# Mutating a minibinder against an ArsR/SmtB transcription factor

A phenylalanine flanked by small residues marks the last helix of the target, a metalloregulator of the ArsR/SmtB family from Hymenobacter. It belongs to a largely hydrophobic, helical surface against which a 70-residue minibinder is placed.

Target sequence: MDALLAAKSASALSDRYRLNIVLALSQQESMPFADVQQLTGLSQPCVSHHLKILTDSGLVRTRKCGRCLSLTLNREAMGQFASFLVNLR

Starting binder: MDEEEAIEEVKRILKKASPYILAALVPVAGGDPEAFMNLFKKFKERGLIDVENEEEEKELAKEILEEIKK

Predicted structure:
């Protein structure tokens, strides 16, 4: 993981709502967008904002299934970020 | 932004938000409390965790561990 991507990942995880989304995804294979709205209590535009930050960091993936949006945790990227932090100078 | 600037940005973010970042990473380590405490200790030794006193530090670590247990 390069340092620019690591900075995006650190920033993406620096929010209590995004933390809760990542923690929820860590416990299941995927979750629909509606479940993220229920989890956070946020409006659709606010959820979309947070998801864009998470997806831009590479930590979360989205998939369209017709008109529905589903989220998954990129566990490989999470592991790479953890390794970057452990070796951080 | 070059590599050195990006590394400094990561350090700056960690100083402000390391508890959130640490909590997010524990599931990757298999949810092991000992692995989390080792990572927490490393961040503290590097000055990446900004807590006022030892009591607040312990409460923060416990809160993070409870979040990963759910």
């Amino acid at each position: 993981m390069d340092a620019l991507l690591a900075a995006k990942s650190a920033s993406a995880l620096s929010d209590r709502y995004r933390l809760n989304i990542v923690l929820a995804l860590s416990q299941q294979e995927s979750m629909p967008f509606a479940d993220v709205q229920q989890l956070t209590g946020l409006s659709q535009p606010c959820v979309s904002h947070h998801l864009k930050i998470l997806t831009d960091s590479g930590l979360v993936r989205t998939r369209k299934c017709g008109r529905c949006l589903s989220l998954t945790l990129n566990r490989e990227a999470m592991g790479q970020f953890a390794s970057f932090l452990v070796n951080l100078r | 932004m070059d590599e050195e600037e990006a590394i400094e940005e990561v350090k700056r973010i960690l100083k402000k938000a390391s508890p959130y970042i640490l909590a997010a990473l524990v599931p990757v380590a298999g949810g092991d409390p000992e692995a989390f405490m080792n990572l927490f200790k490393k961040f503290k030794e590097r000055g990446l965790i900004d807590v006022e006193n030892e009591e607040e530090e312990k409460e923060l670590a416990k809160e993070i561990l409870e979040e990963i247990k759910k």

Every structure and binding effect below is a model's estimate, presumably a reasonable one, and none is a measurement. Each trial mutates the best binder so far, called the reference, and is compared with it.

## Trial 1: L14E

Leu14, in the binder's first helix, rests on target Leu85. Replacing it with glutamate is predicted to diminish binding sharply, and the mutant is discarded. The model finds no reliable placement for it, probably because burying a carboxylate against leucine costs hydration without supplying a polar partner.

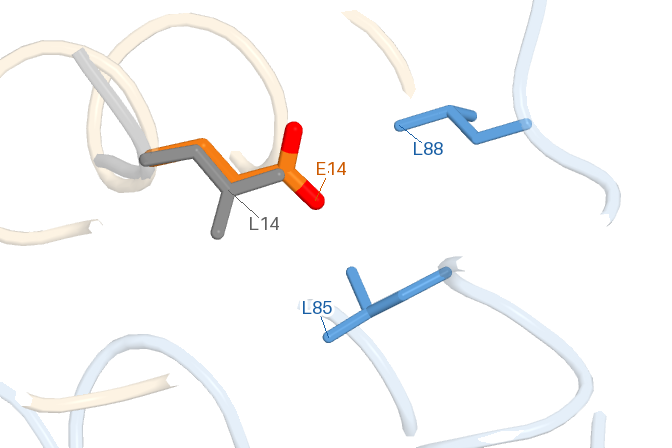
L14E beside target Leu85 and Leu88, with the old side chain gray, the new one orange and target residues blue. Each close-up shows one of several predicted models, with close polar atoms joined by dashes; the discussion ignores those that don't recur across predictions.

## Trial 2: L25V and P27F

Further along that helix, Leu25 meets target Ala82, and Pro27 meets target Leu23 and Ser26. Together the mutations leave predicted binding about level, so the reference stands. Val25 adds target Phe81, while Phe27 keeps only Leu23 and binder Tyr20 loses target Asp15. Gains and losses may cancel.

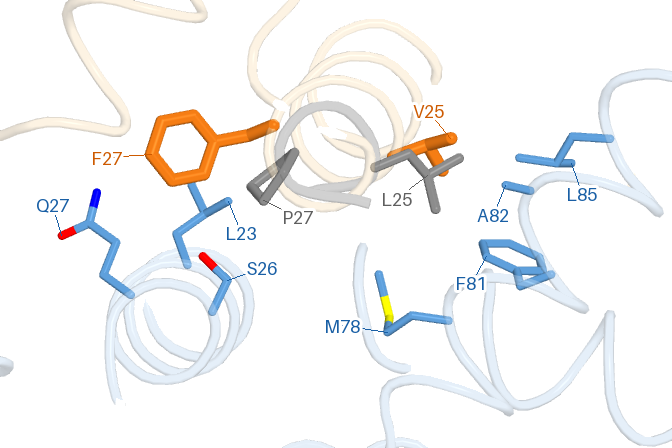
L25V and P27F among target Leu23, Ser26, Phe81 and Ala82.

## Trial 3: I7K and A17K

Two first-helix residues become lysine: Ile7, which grazes target Ala3, Phe84 and Leu88, and Ala17, which touches target Ser14. The model sees little difference in binding, and neither mutation is retained. Lys7 lies against Leu88 and Lys17 against Ser14. Lysine's hydrocarbon stem can presumably make these contacts while its charge stays in water.

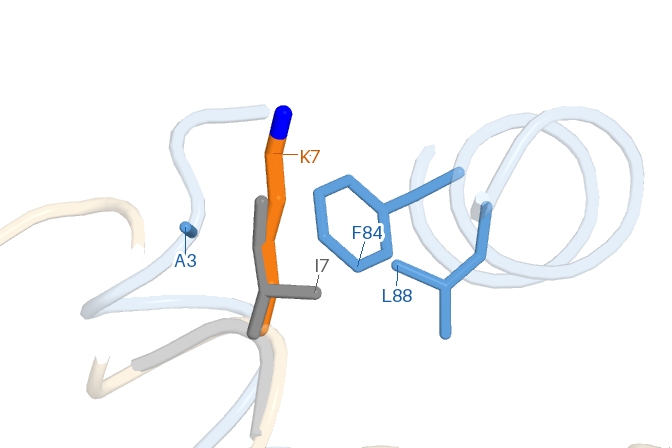
I7K near target Ala3, Phe84 and Leu88.

## Trial 4: I21L

Binder Ile21 sits among target Ala10, Leu13 and Phe81. With leucine there, the design is less likely to bind, by the model, and is set aside. No dependable pose emerges. Since the two side chains are isomers, the likely issue is shape: branching one carbon further out may fit this hollow poorly.

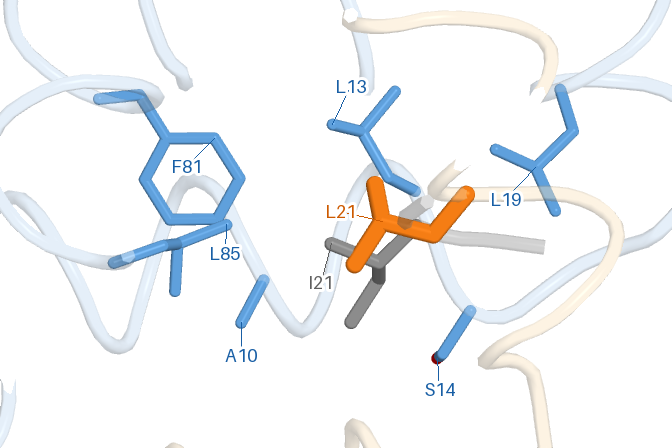
I21L surrounded by target Ala10, Leu13, Phe81 and Leu85.

## Trial 5: I13R and A17P

In the first helix, Ile13 covers target Ala10 and Ser11, and Ala17 adjoins target Ser14. The pair of mutations is predicted to diminish binding greatly and is dropped. The complex cannot be modelled with confidence. Either could be responsible, as arginine brings a long, charged group to a compact contact and proline removes a helical backbone hydrogen bond.

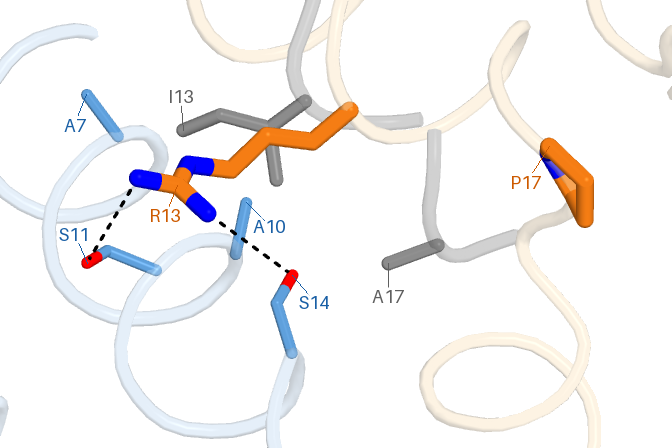
I13R and A17P facing target Ala10, Ser11 and Ser14.

## Trial 6: A6I, E9Q and F43L

Early in the binder, Ala6 touches target Ala3 and Leu4, and Glu9 touches target Ala7; Phe43, in the second helix, meets target Leu85. By the model, the triple mutant is less likely to bind, leaving the reference in place.

Ile6 and Leu43 keep their partners, but Gln9 has no stable one. Binder Leu48 gains target Leu88, whereas binder Met1 and Val10 lose target Leu4 and Phe84, respectively. The start of the helix may have loosened, though no single mutation can be blamed.

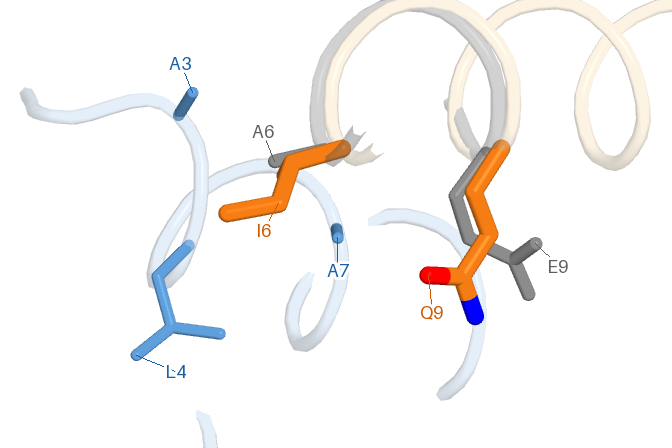
A6I and E9Q opposite target Ala3, Leu4 and Ala7.

## Trial 7: K70Y

The binder's last residue, Lys70, only brushes target Gln27. Tyrosine has no appreciable effect on predicted binding and is not adopted. It forms no lasting contact, which suggests that this terminus contributes little.

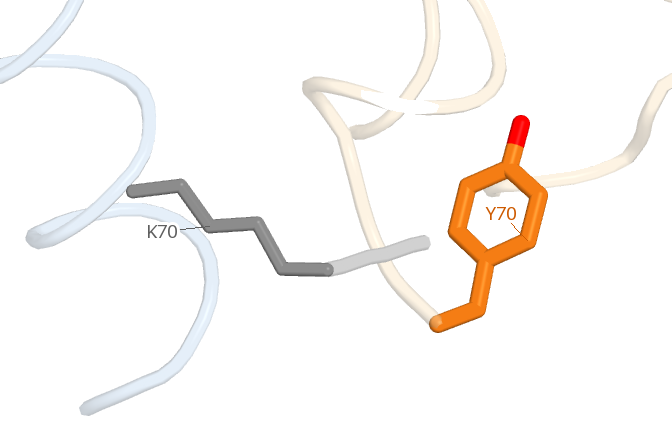
K70Y, with the old binder laid onto the new pose and no target residue near enough to draw.

## Trial 8: R46K

Arg46, in the binder's second helix, leans on target Leu88 and hydrogen-bonds to its backbone. The lysine mutant is about as likely to bind, by the model, so arginine stays. Lys46 loses the packing but preserves the hydrogen bond, which either side chain can apparently donate.

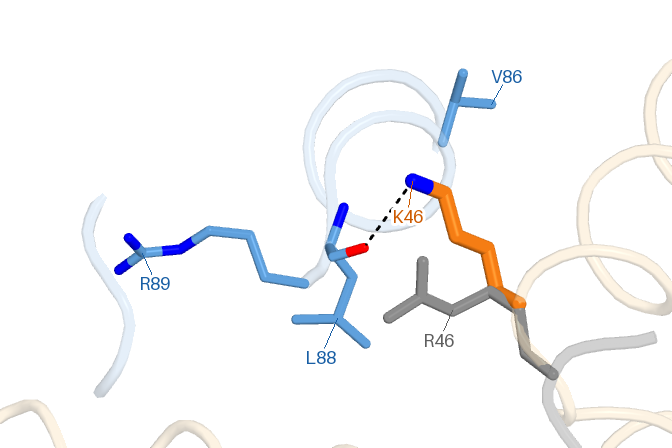
R46K beside target Val86, Leu88 and Arg89.

## Trial 9: A6L and P27F

These mutations lie far apart on the first helix, where Ala6 contacts target Ala3 and Leu4, and Pro27 contacts target Leu23 and Ser26. Combined, they are predicted to diminish binding and are rejected.

Leu6 holds both partners, while Phe27 again gives up Ser26. Binder Val28 gains target Leu73, but binder Met1 leaves target Leu4, and binder Tyr20 leaves target Ser14 and Asp15. Enlarging both positions at once may shift the helix.

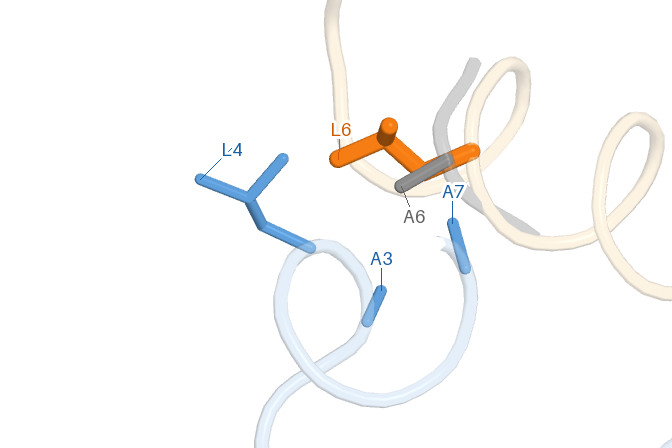
A6L next to target Ala3, Leu4 and Ala7.

## Trial 10: A17N

Here the binder's Ala17, adjacent to target Ser14, is mutated alone. Predicted binding holds steady, and the reference is unchanged. Asn17 maintains the contact, and binder Val28 picks up target Gly79. A neighboring serine plausibly accommodates a polar side chain.

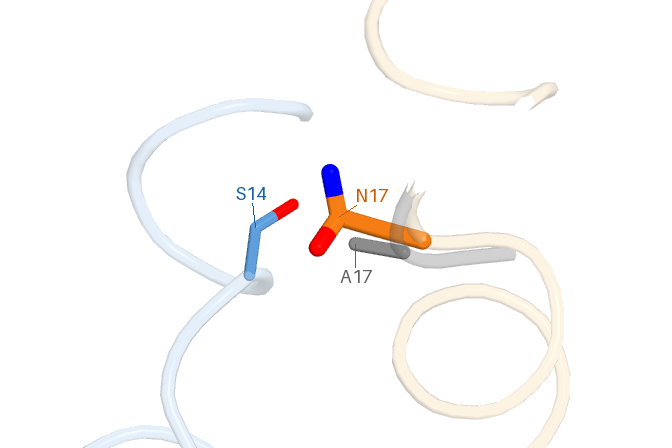
A17N alongside target Ser14.

## Trial 11: A6F, L14Y and A17I

Three first-helix residues grow: Ala6 at target Ala3 and Leu4, Leu14 at target Leu85, and Ala17 at target Ser14. This design is far less likely to bind, by the model, and goes no further. It lacks a trustworthy pose. The combined bulk may keep the helices apart, although the individual effects cannot be separated.

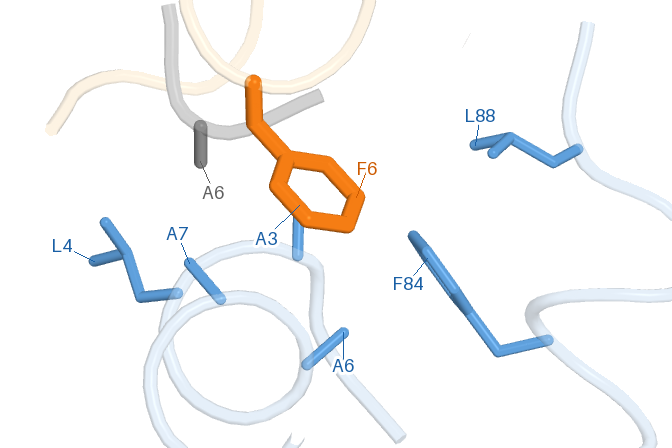
A6F near target Ala3, Leu4 and Phe84, with the variant laid onto the earlier design's pose.

## Trial 12: E67V

Glu67, in the binder's third helix, skims target Asn20 and Leu23. Valine is predicted neither to boost nor to diminish binding noticeably, and is not kept. Val67 reaches target Leu19, and binder Leu48 meets target Leu88, but these contacts may be too peripheral to matter.

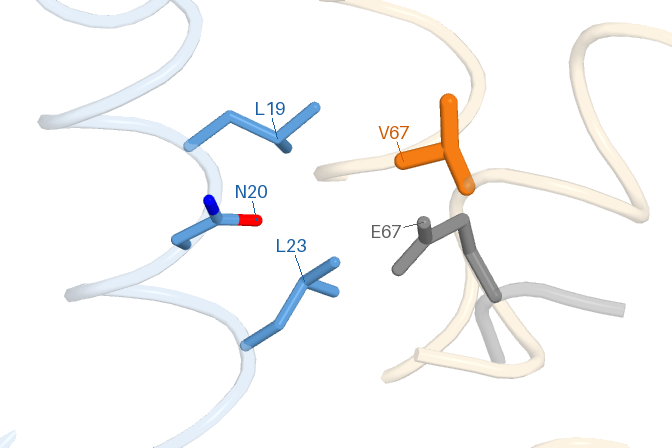
E67V near target Leu19, Asn20 and Leu23.

## Trial 13: K11R and A24V

In the first helix, Lys11 lies on target Leu88 and hydrogen-bonds to the backbone of target Arg89, while Ala24 abuts target Leu13. The mutations are predicted to diminish binding, so both are abandoned. The model cannot settle on a pose. Valine may crowd a space suited to alanine, or arginine may sit poorly by the target's own arginine.

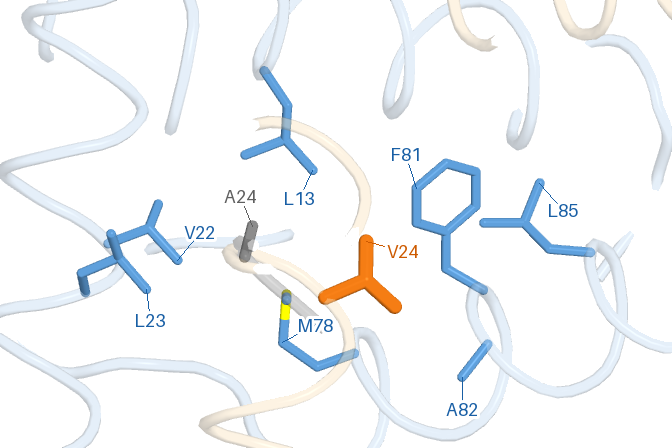
A24V among target Leu13, Leu23, Met78 and Phe81.

## Trial 14: A6L and I68A

Ala6 faces target Ala3 and Leu4 from the first helix, and Ile68 makes glancing contact with target Gln27 from the third. This pair is predicted to boost binding and becomes the reference.

Leu6 keeps the same partners, binder Met1 loses target Leu4, and Ala68 just reaches target Leu23 and Gln27. The contacts do not explain the gain. Because A6L also appeared in a less favorable design in trial 9, its value may depend on its companion.

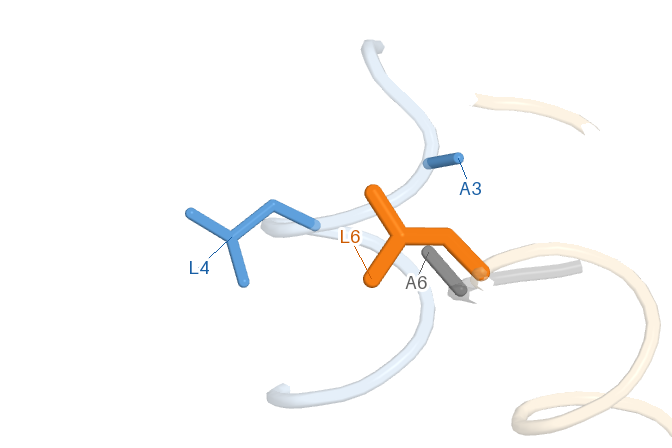
A6L against target Ala3 and Leu4.

## Trial 15: A29L

Ala29, in the binder's first helix, has no persistent target contact. Leucine makes the design more likely to bind, by the model, and joins the reference. Leu29 has no steady partner on the target either, so any benefit is presumably indirect, perhaps through packing within the binder.

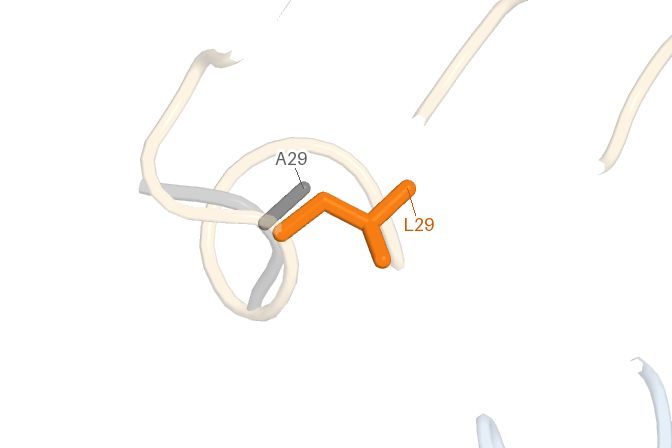
A29L, with no target residue close enough to be drawn.

## Trial 16: A17K, L25V and R46A

Binder Ala17 touches target Ser14, and binder Leu25 touches target Ala82. In the current reference, Arg46 rests on target Leu88 and hydrogen-bonds to the backbone of target Leu85, Val86 and Leu88. The three mutations together are predicted to boost binding and are carried forward.

Lys17 retains Ser14, Val25 adds target Phe81, and binder Val28 gains target Gly79. Ala46 is out of steady contact, but binder Lys42 now packs against Leu88 and bonds to its backbone, apparently taking over part of the arginine's role. A17K and L25V each appeared in neutral pairs earlier, yet no trial isolates R46A, so the credit belongs to the combination.

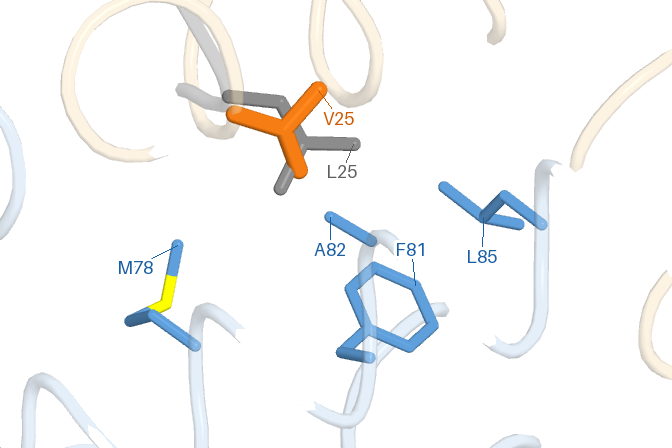
L25V facing target Met78, Phe81, Ala82 and Leu85.

## The resulting design

The best design carries A6L, A17K, L25V, A29L, R46A and I68A. By the model, it is far more likely to bind than the starting binder, and its interface is predicted with confidence.

Final binder: MDEEELIEEVKRILKKKSPYILAAVVPVLGGDPEAFMNLFKKFKEAGLIDVENEEEEKELAKEILEEAKK

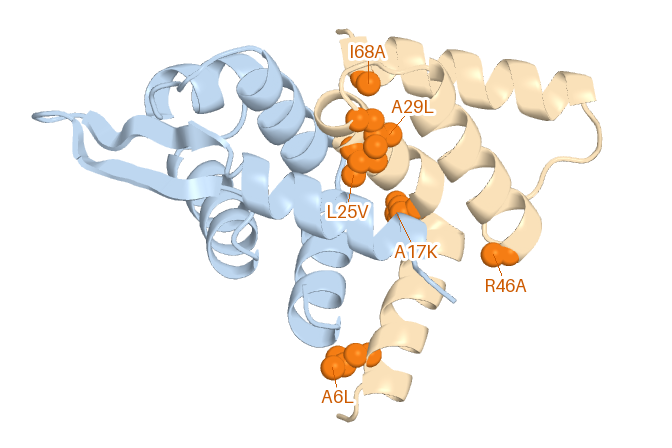
The final complex, with the target pale blue, the binder pale orange and side chains that differ from the start as orange spheres.

## What the predictions favor

The predictions favor a long helix with a closely fitted hydrophobic face. The clearest preferences are for binder Leu14 on target Leu85, and binder Ile21 on target Ala10 and Phe81. Binder Leu6, Val10, Ile13, Ala24, Val25 and Val28 extend this face with small or aliphatic side chains. Binder Tyr20 spans target Ser14, Asp15, Arg16 and Leu19, and binder Pro27 meets target Leu23 and Ser26. From the second helix, Leu39 and Phe43 also cover target Leu85.

Polar groups suit the margins. Binder position 17 tolerates asparagine or lysine, and the backbone of target Leu88 takes a hydrogen bond from binder position 42 or 46. Binder Lys11 packs nearby, although its charge lies close to that of target Arg89.

The model disfavors glutamate at binder position 14 and even leucine at 21. Combined mutations give weaker grounds for avoiding arginine at 11 or 13, proline at 17, valine at 24 and added bulk at several first-helix positions at once.